# Minibinder substitutions against a Crp/Fnr family regulator

The target was a Crp/Fnr family transcriptional regulator from Bacteroidota.

Target sequence: MIIKELFPRFHPDLIKEITTHGIIKKLPAQTELLREGQYAKVIPIVIHGLVKVYSRYEDRELLLYYIEPAESCIISFSSGISQLPSRGYAITETDAKLLLLPVDKVQQWLKTYPALNTLFFKNYDARYLDMMNAVNHLLFDKMDTRILDYLKEKSRVTATQTLHITHKEIATDLGTAREVVSRILKKLEIENHITQEGRTIKIM

Starting binder sequence: SNMTPEERKERGIHTVMILKFIRALLIANGDLTPLFPPGSPERRDLERPKAEMYEAIDDDLADFTPEEVERILRGK

In silico complex, binder last:
């Protein structure tokens, strides 16, 4: 049972409820899951693949964090539970397999199953730390550091040191111009932090 | 600082984009708090004041008018 494998500490009755009422969907990369202003009707959990959460203002995007397997979407949680419009965007970064939990069922389960409450608390706690780190980067770090840390984080979440990523994709995720990214990547390569070959960037 | 005017404006825009998400986290904080018993470690963490989120951001908003800030926070 996939749910029991992901959450071995969930009560058997909760696993049964999730199996009965949850919906498993396979989605290709770049599928929008949630947009700003939308009211969330489901709360996704990632079974396999990666989900990107980002913010927008005018024509700018900014990557906030990734949702990894066994994690849930905290912006969907806050939107769904509080019945408020979403304050952000979520999109599949890779082909993904998602477990979609109906909000009305999650509201019921949170009253009965402490392990589910703990899951959402752990997700909240992790996202709070990620956000504080993102704020610290913006306040105190130059773009050189931001690009290198972005590449290291993407390497970690994809489990590879060779990234198939374009300069434009990096610029979009960091909310900056492609030309700025290109200049800084060249500098990082000269400094032996990375190498570049075609559409690949290798972290050293 | 060594930032150009464009870089400074861009940084302010990014800070406002993060503020939208911080509000989502604060909403989630409120939703999670009653789910944990008083005195539990989770409840104590959730009840801790989160002033550091606002203090870290407020200086970057100084270049925006109140109307601009309100528009940004509303997602418009």
């Amino acid at each position: 049972m996939i749910i029991k494998e992901l959450f071995p500490r969930f009560h058997p009755d909760l696993i049964k409820e999730i199996t009965t009422h949850g919906i498993i969907k396979k989605l290709p990369a770049q599928t929008e899951l949630l947009r700003e202003g939308q009211y969330a009707k489901v709360i996704p959990i990632v079974i396999h693949g990666l989900v990107k959460v980002y913010s927008r203002y005018e024509d700018r995007e900014l990557l906030l964090y990734y949702i990894e397997p066994a994690e849930s979407c905290i912006i969907s949680f806050s939107s769904g539970i509080s019945q408020l419009p979403s304050r952000g965007y979520a999109i599949t970064e890779t082909d993904a397999k998602l477990l979609l939990l109906p909000v009305d069922k999650v509201q019921q389960w949170l009253k009965t199953y402490p392990a589910l409450n703990t899951l959402f608390f752990k997700n909240y706690d992790a996202r709070y730390l990620d956000m504080m780190n993102a704020v610290n980067h913006l306040l105190f770090d130059k773009m050189d550091t931001r690009i290198l840390d972005y590449l290291k984080e993407k390497s970690r979440v994809t489990a590879t040191q060779t990234l198939h990523i374009t300069h434009k994709e990096i610029a979009t995720d960091l909310g900056t111009a492609r030309e700025v990214v290109s200049r800084i990547l060249k500098k990082l390569e000269i400094e032996n932090h990375i190498t570049q070959e075609g559409r690949t960037i290798k972290i050293m | 600082s060594n930032m150009t005017p464009e870089e400074r404006k861009e940084r302010g825009i990014h800070t406002v984009m993060i503020l939208k998400f911080i509000r989502a986290l604060l909403i989630a904080n409120g939703d999670l708090t009653p789910l944990f018993p008083p005195g539990s470690p989770e409840r104590r963490d959730l009840e801790r004041p989160k002033a550091e989120m606002y203090e870290a951001i407020d200086d970057d908003l100084a270049d925006f008018t109140p109307e601009e800030v309100e528009r940004i926070l509303r997602g418009k």

All structures and binding outcomes here were predicted by computation, and none came from an assay.

## Helix 1 near target Leu138 and Tyr57

The predicted outcome of Arg11Asp with Ile18Val was a loss of binding relative to the starting design. Binder Arg11 had rested against target Leu138 and Leu139 and hydrogen-bonded to their backbone, whereas Asp11 only grazed the target. Binder Val18 kept target Leu138 but lost Leu62 and Ala134. Both shorter side chains probably lacked reach, though their effects were not separated.

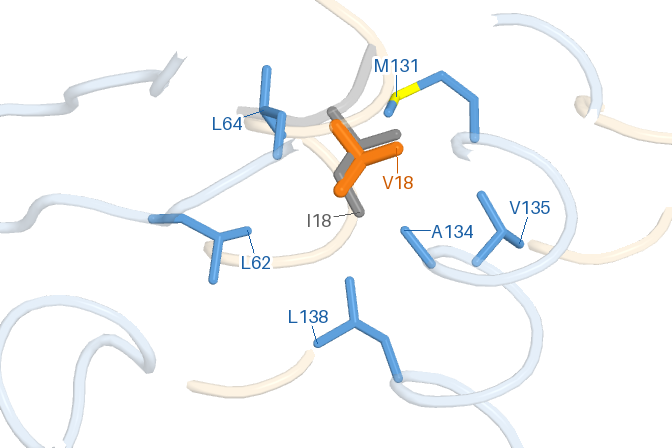
Ile18Val near target Leu62, Ala134 and Leu138, with the old side chain gray, the new one orange and target residues blue. Each close-up shows one of several predicted models, with close polar atoms joined by dashes; some don't hold up in repeat predictions, and the text doesn't count them.

For Met17Tyr, the computed binding verdict was strongly unfavorable. Binder Met17 had nestled among target Ser55, Arg56, Tyr57, Arg60, Glu61 and Leu62. The mutant could not be placed reliably on the target, so its contacts were unknown. A rigid ring may have fitted poorly where flexible methionine could bend. The starting sequence remained the working design.

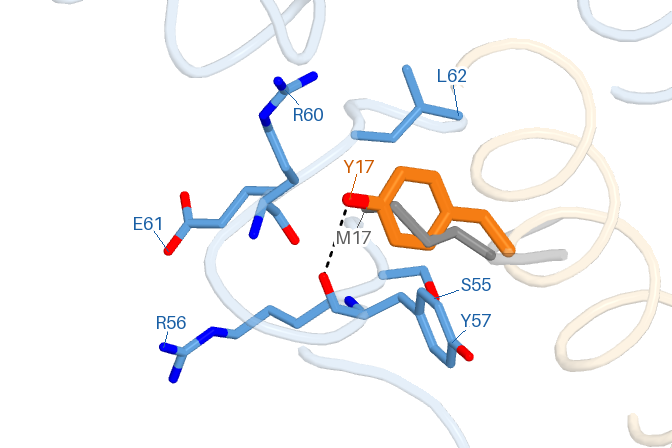
Met17Tyr with target Ser55 to Tyr57 and Arg60 to Leu62.

## Helix 2 opposite target Asp125

According to the structural model, Asp45Ile greatly decreased binding. Binder Asp45 had touched target Phe121 while lying near the like-charged Asp125. Isoleucine kept the ring contact and removed the charge, so the local contacts did not explain the loss. Contacts shifted along binder helix 1, with some gained and others lost, including that of Arg11 with target Leu138, perhaps reflecting a change in seating.

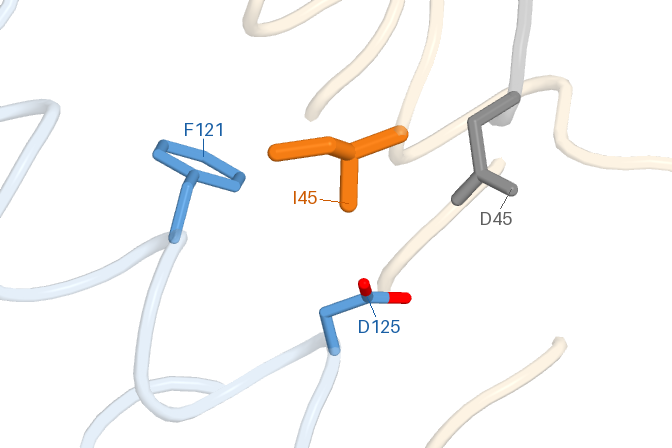
Asp45Ile beside target Phe121 and Asp125.

The modelled outcome of Pro49Arg for engagement of the target was an improvement. Binder Pro49 had made no lasting contact, while Arg49 formed a salt bridge with target Asp125 and lay against Tyr128, which binder Lys50 released. Charge pairing probably helped, and removing a proline may also have steadied the helix. Arg49 entered the working design.

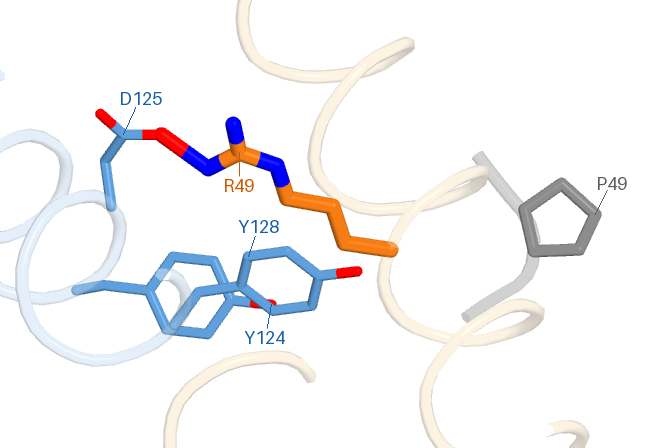
Pro49Arg near target Tyr124, Asp125 and Tyr128, with the old binder laid onto the new pose.

## Helix 1 near target Leu110 and Phe77

For Leu35Arg, the predicted binding verdict was neutral. Binder Arg35 met target Leu110 and Asn117 as leucine had, its aliphatic stem presumably serving the same role. The working design kept Leu35.

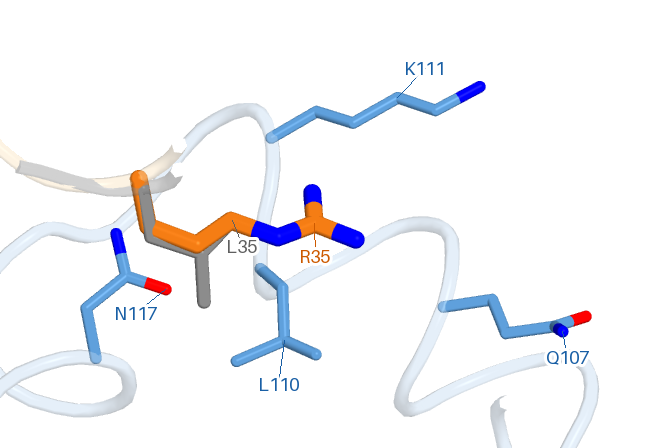
Leu35Arg among target Gln107, Leu110, Lys111 and Asn117.

In the model, Asp31Ile together with Asp45Thr increased binding. Binder Ile31 gave up aspartate's hydrogen bond to target Ser82 but stayed against Phe77 and Ile81, nonpolar neighbors likely to prefer a hydrocarbon to a charge. Binder Thr45 touched target Phe121 and no longer placed a negative charge beside Asp125.

Neither substitution could be credited alone. Isoleucine had also removed the charge at binder position 45 and fared badly, albeit before Arg49 was present, so neutralizing that position was not reliably helpful. Both substitutions were carried forward.

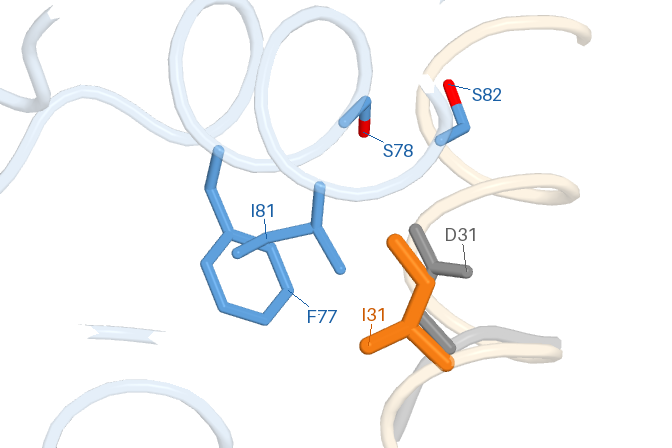
Asp31Ile with target Phe77, Ser78, Ile81 and Ser82.

## Around target Leu139 and Tyr57

The computed outcome of Asp60Leu was an improvement in binding. On binder helix 2, Asp60 had set its charged side chain against target Leu139. Leucine reached both Val135 and Leu139 on the target, probably covering this hydrophobic patch without the cost of stripping water from a carboxylate. Leu60 joined the working design.

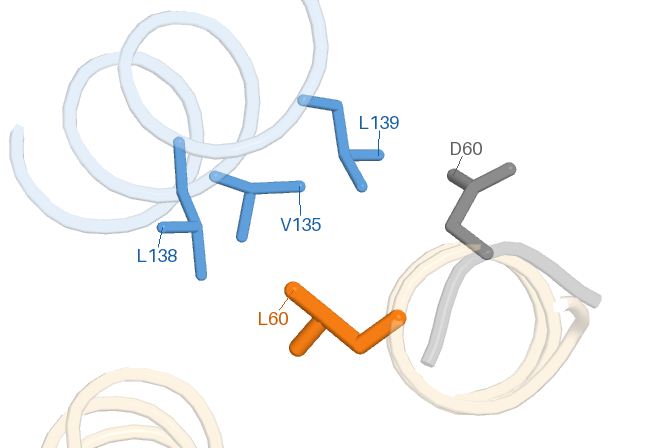
Asp60Leu beside target Val135, Leu138 and Leu139.

With Ile13Gln and Asp59Phe, the modelled binding verdict was neutral. Binder Gln13 retained isoleucine's contacts with target Tyr57 and Arg60 and added hydrogen bonds to target Glu58 and Asp59. These may merely have replaced bonds to water. Binder position 59 only skimmed target Leu139 with either side chain. Neither substitution was kept.

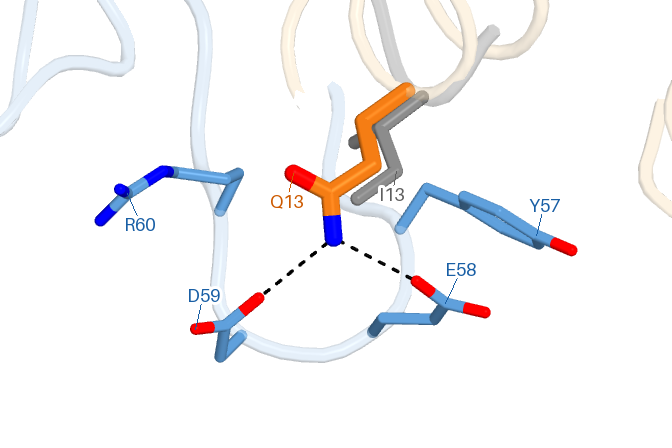
Ile13Gln alongside target Tyr57, Glu58, Asp59 and Arg60.

## The binder's C-terminus and the interface rim

According to the model, Lys76Val left binding unaffected. The binder's terminal lysine had brushed target Arg87, and valine hydrogen-bonded to that residue through its backbone, an interaction requiring no particular side chain. Binder Ile27 meanwhile lost contact with target Leu84. Lys76 stayed.

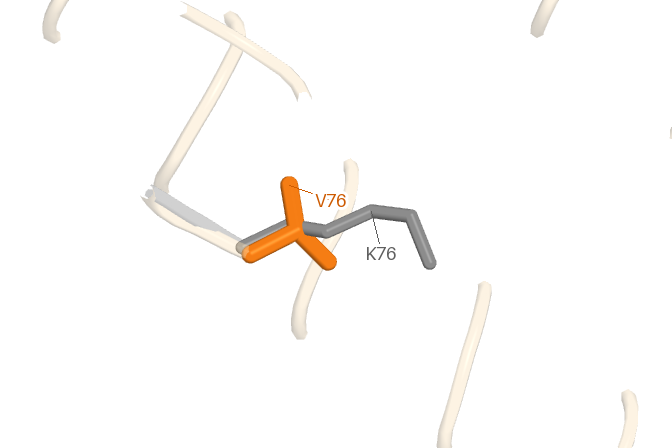
Lys76Val, with no target residue close enough to be drawn.

The predicted outcome of Val16Ala with Leu35Gln was essentially no change in engagement. Binder Ala16 still reached target Tyr57, while binder Gln35 kept target Asn117 but lost Leu110. Together with the arginine mutant, this suggested that position 35 tolerated polar side chains. The pair was set aside.

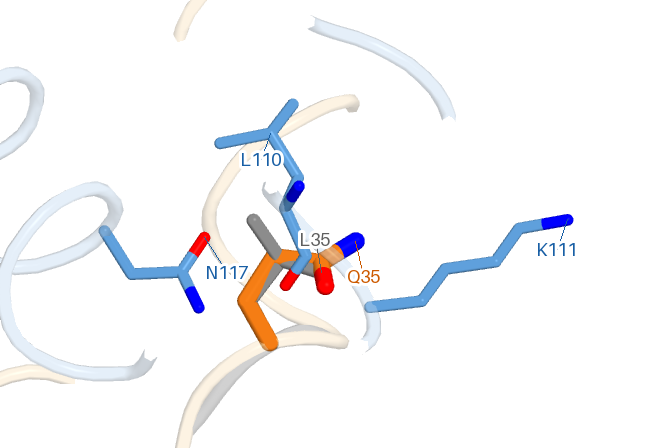
Leu35Gln near target Leu110, Lys111 and Asn117.

For Gly75Val, the computed binding verdict was neutral. On binder helix 3, valine turned a marginal approach to target Tyr57 into a packing contact. Binder helix 1 already touched that tyrosine, which perhaps left little to gain. The working design retained Gly75.

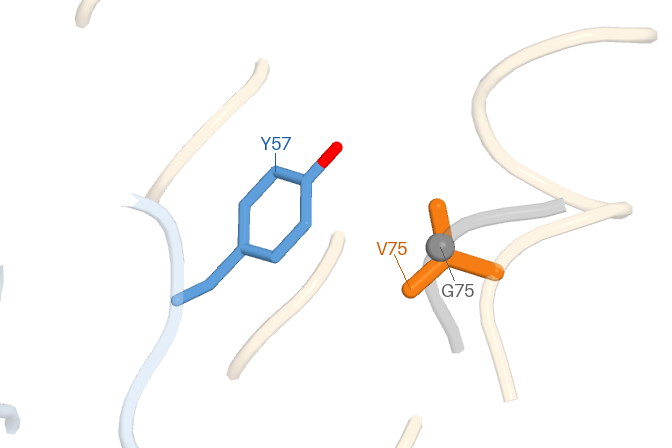
Gly75Val beside target Tyr57.

In the structural model, Lys9Arg with Gly75Ala left binding about the same. Binder Lys9 had scarcely reached target Glu58, and Arg9 lay near the like-charged target Arg60. Binder Ala75 leaned on target Tyr57, as valine had. The effects were either small or offsetting, and neither substitution was adopted.

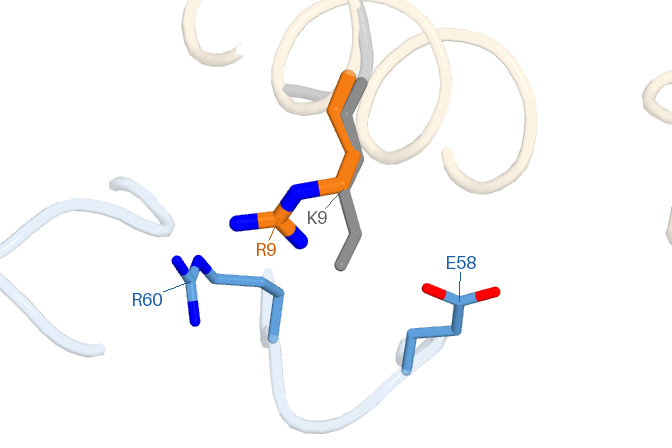
Lys9Arg near target Glu58 and Arg60.

## Along the target's helices

The predicted outcome of Lys50Tyr with Leu60Trp was a loss of binding. Binder position 50 made only glancing contact with target Tyr124 before and after. Binder Trp60 added target Leu138 to Val135 and Leu139, but binder Ile18 lost target Val135, and binder Phe21 lost target Asp130. Despite gains elsewhere, the bulky indole may have disturbed neighboring packing, although a cost from Tyr50 could not be excluded. The working design was unchanged.

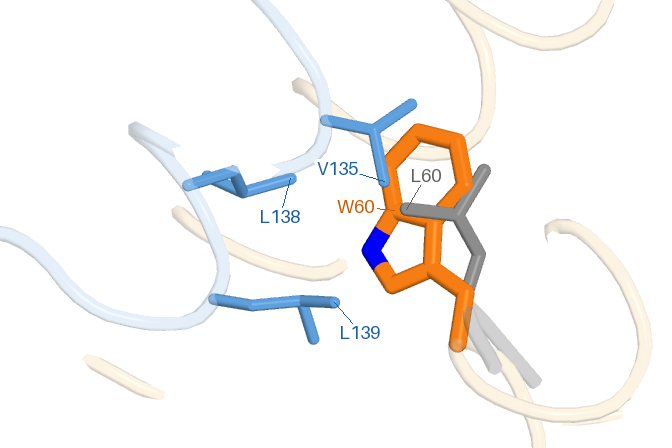
Leu60Trp with target Val135, Leu138 and Leu139.

For Ala28Ser, the modelled binding verdict was neutral. Binder Ser28 sat against target Ile74 and Phe77 like alanine, although the backbone hydrogen bonds from binder positions 24 and 28 to target Ser78 disappeared. Serine was apparently small enough to fit. Ala28 was retained.

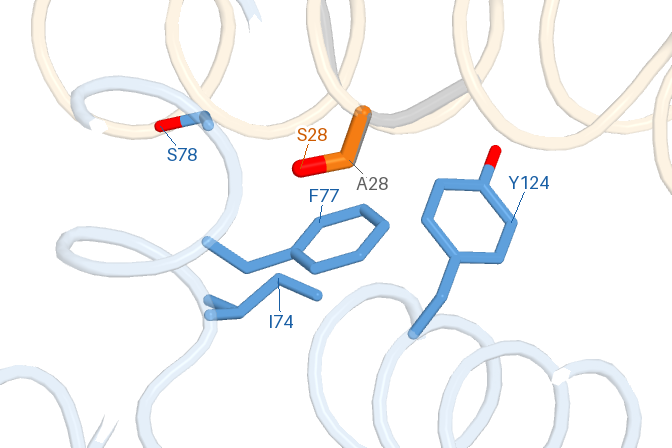
Ala28Ser among target Ile74, Phe77, Ser78 and Tyr124.

According to the model, Glu10Tyr had no clear effect on binding. Binder Glu10 had formed a salt bridge with target Arg60, whereas tyrosine lay against target Leu138 and hydrogen-bonded to Arg146. The exchange seemed roughly even and was not carried forward.

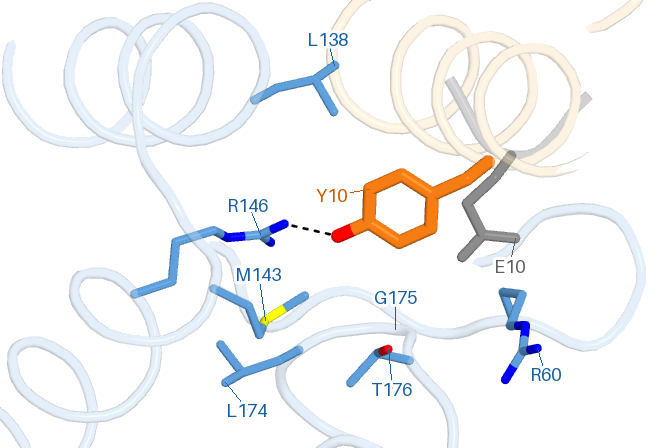
Glu10Tyr with nearby target residues, including Arg60, Leu138 and Arg146.

## The whole interface

The best design carried Asp31Ile, Asp45Thr, Pro49Arg and Asp60Leu. It was predicted to bind far better than the starting design, and its interface was modelled with confidence.

Final binder sequence: SNMTPEERKERGIHTVMILKFIRALLIANGILTPLFPPGSPERRTLERRKAEMYEAIDDLLADFTPEEVERILRGK

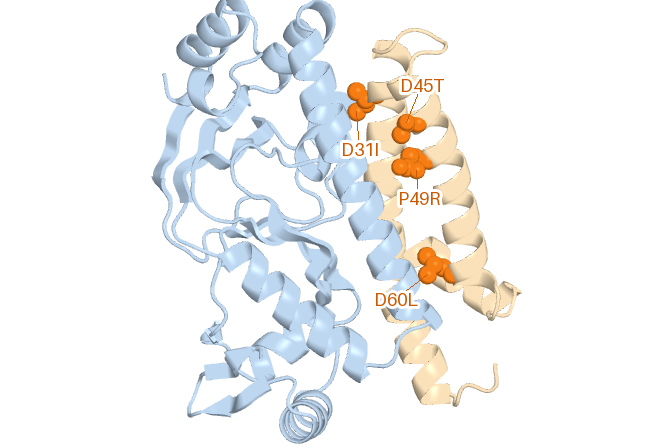
The final complex, with the target pale blue, the binder pale orange and the side chains that differ from the start as orange spheres.

The predictions favored a long, mostly hydrophobic face on binder helix 1. Flexible Met17 lay against the target strands around Tyr57 and Leu62, while Arg11 and Ile18, tested only together, reached target Leu138. Binder Phe21, Leu25 and Leu32 covered a surface including target Met131, Tyr124 and Phe77, but were never varied. Nonpolar Ile31 beside target Phe77 and Ile81 was favored in combination with small, polar Thr45. On helix 2, the clearest preferences were arginine at position 49, pairing with target Asp125, and a medium-sized hydrophobic residue at position 60, against target Val135 and Leu139.

The predictions argued against tyrosine at binder position 17, isoleucine at 45, Asp11 combined with Val18, and Trp60 combined with Tyr50. Mutants at binder positions 9, 10, 13, 16, 28, 35, 59, 75 and 76 changed predicted binding little, even when they added contacts. Matching the charge and available space of each target patch appeared to matter more than simply touching more of the target.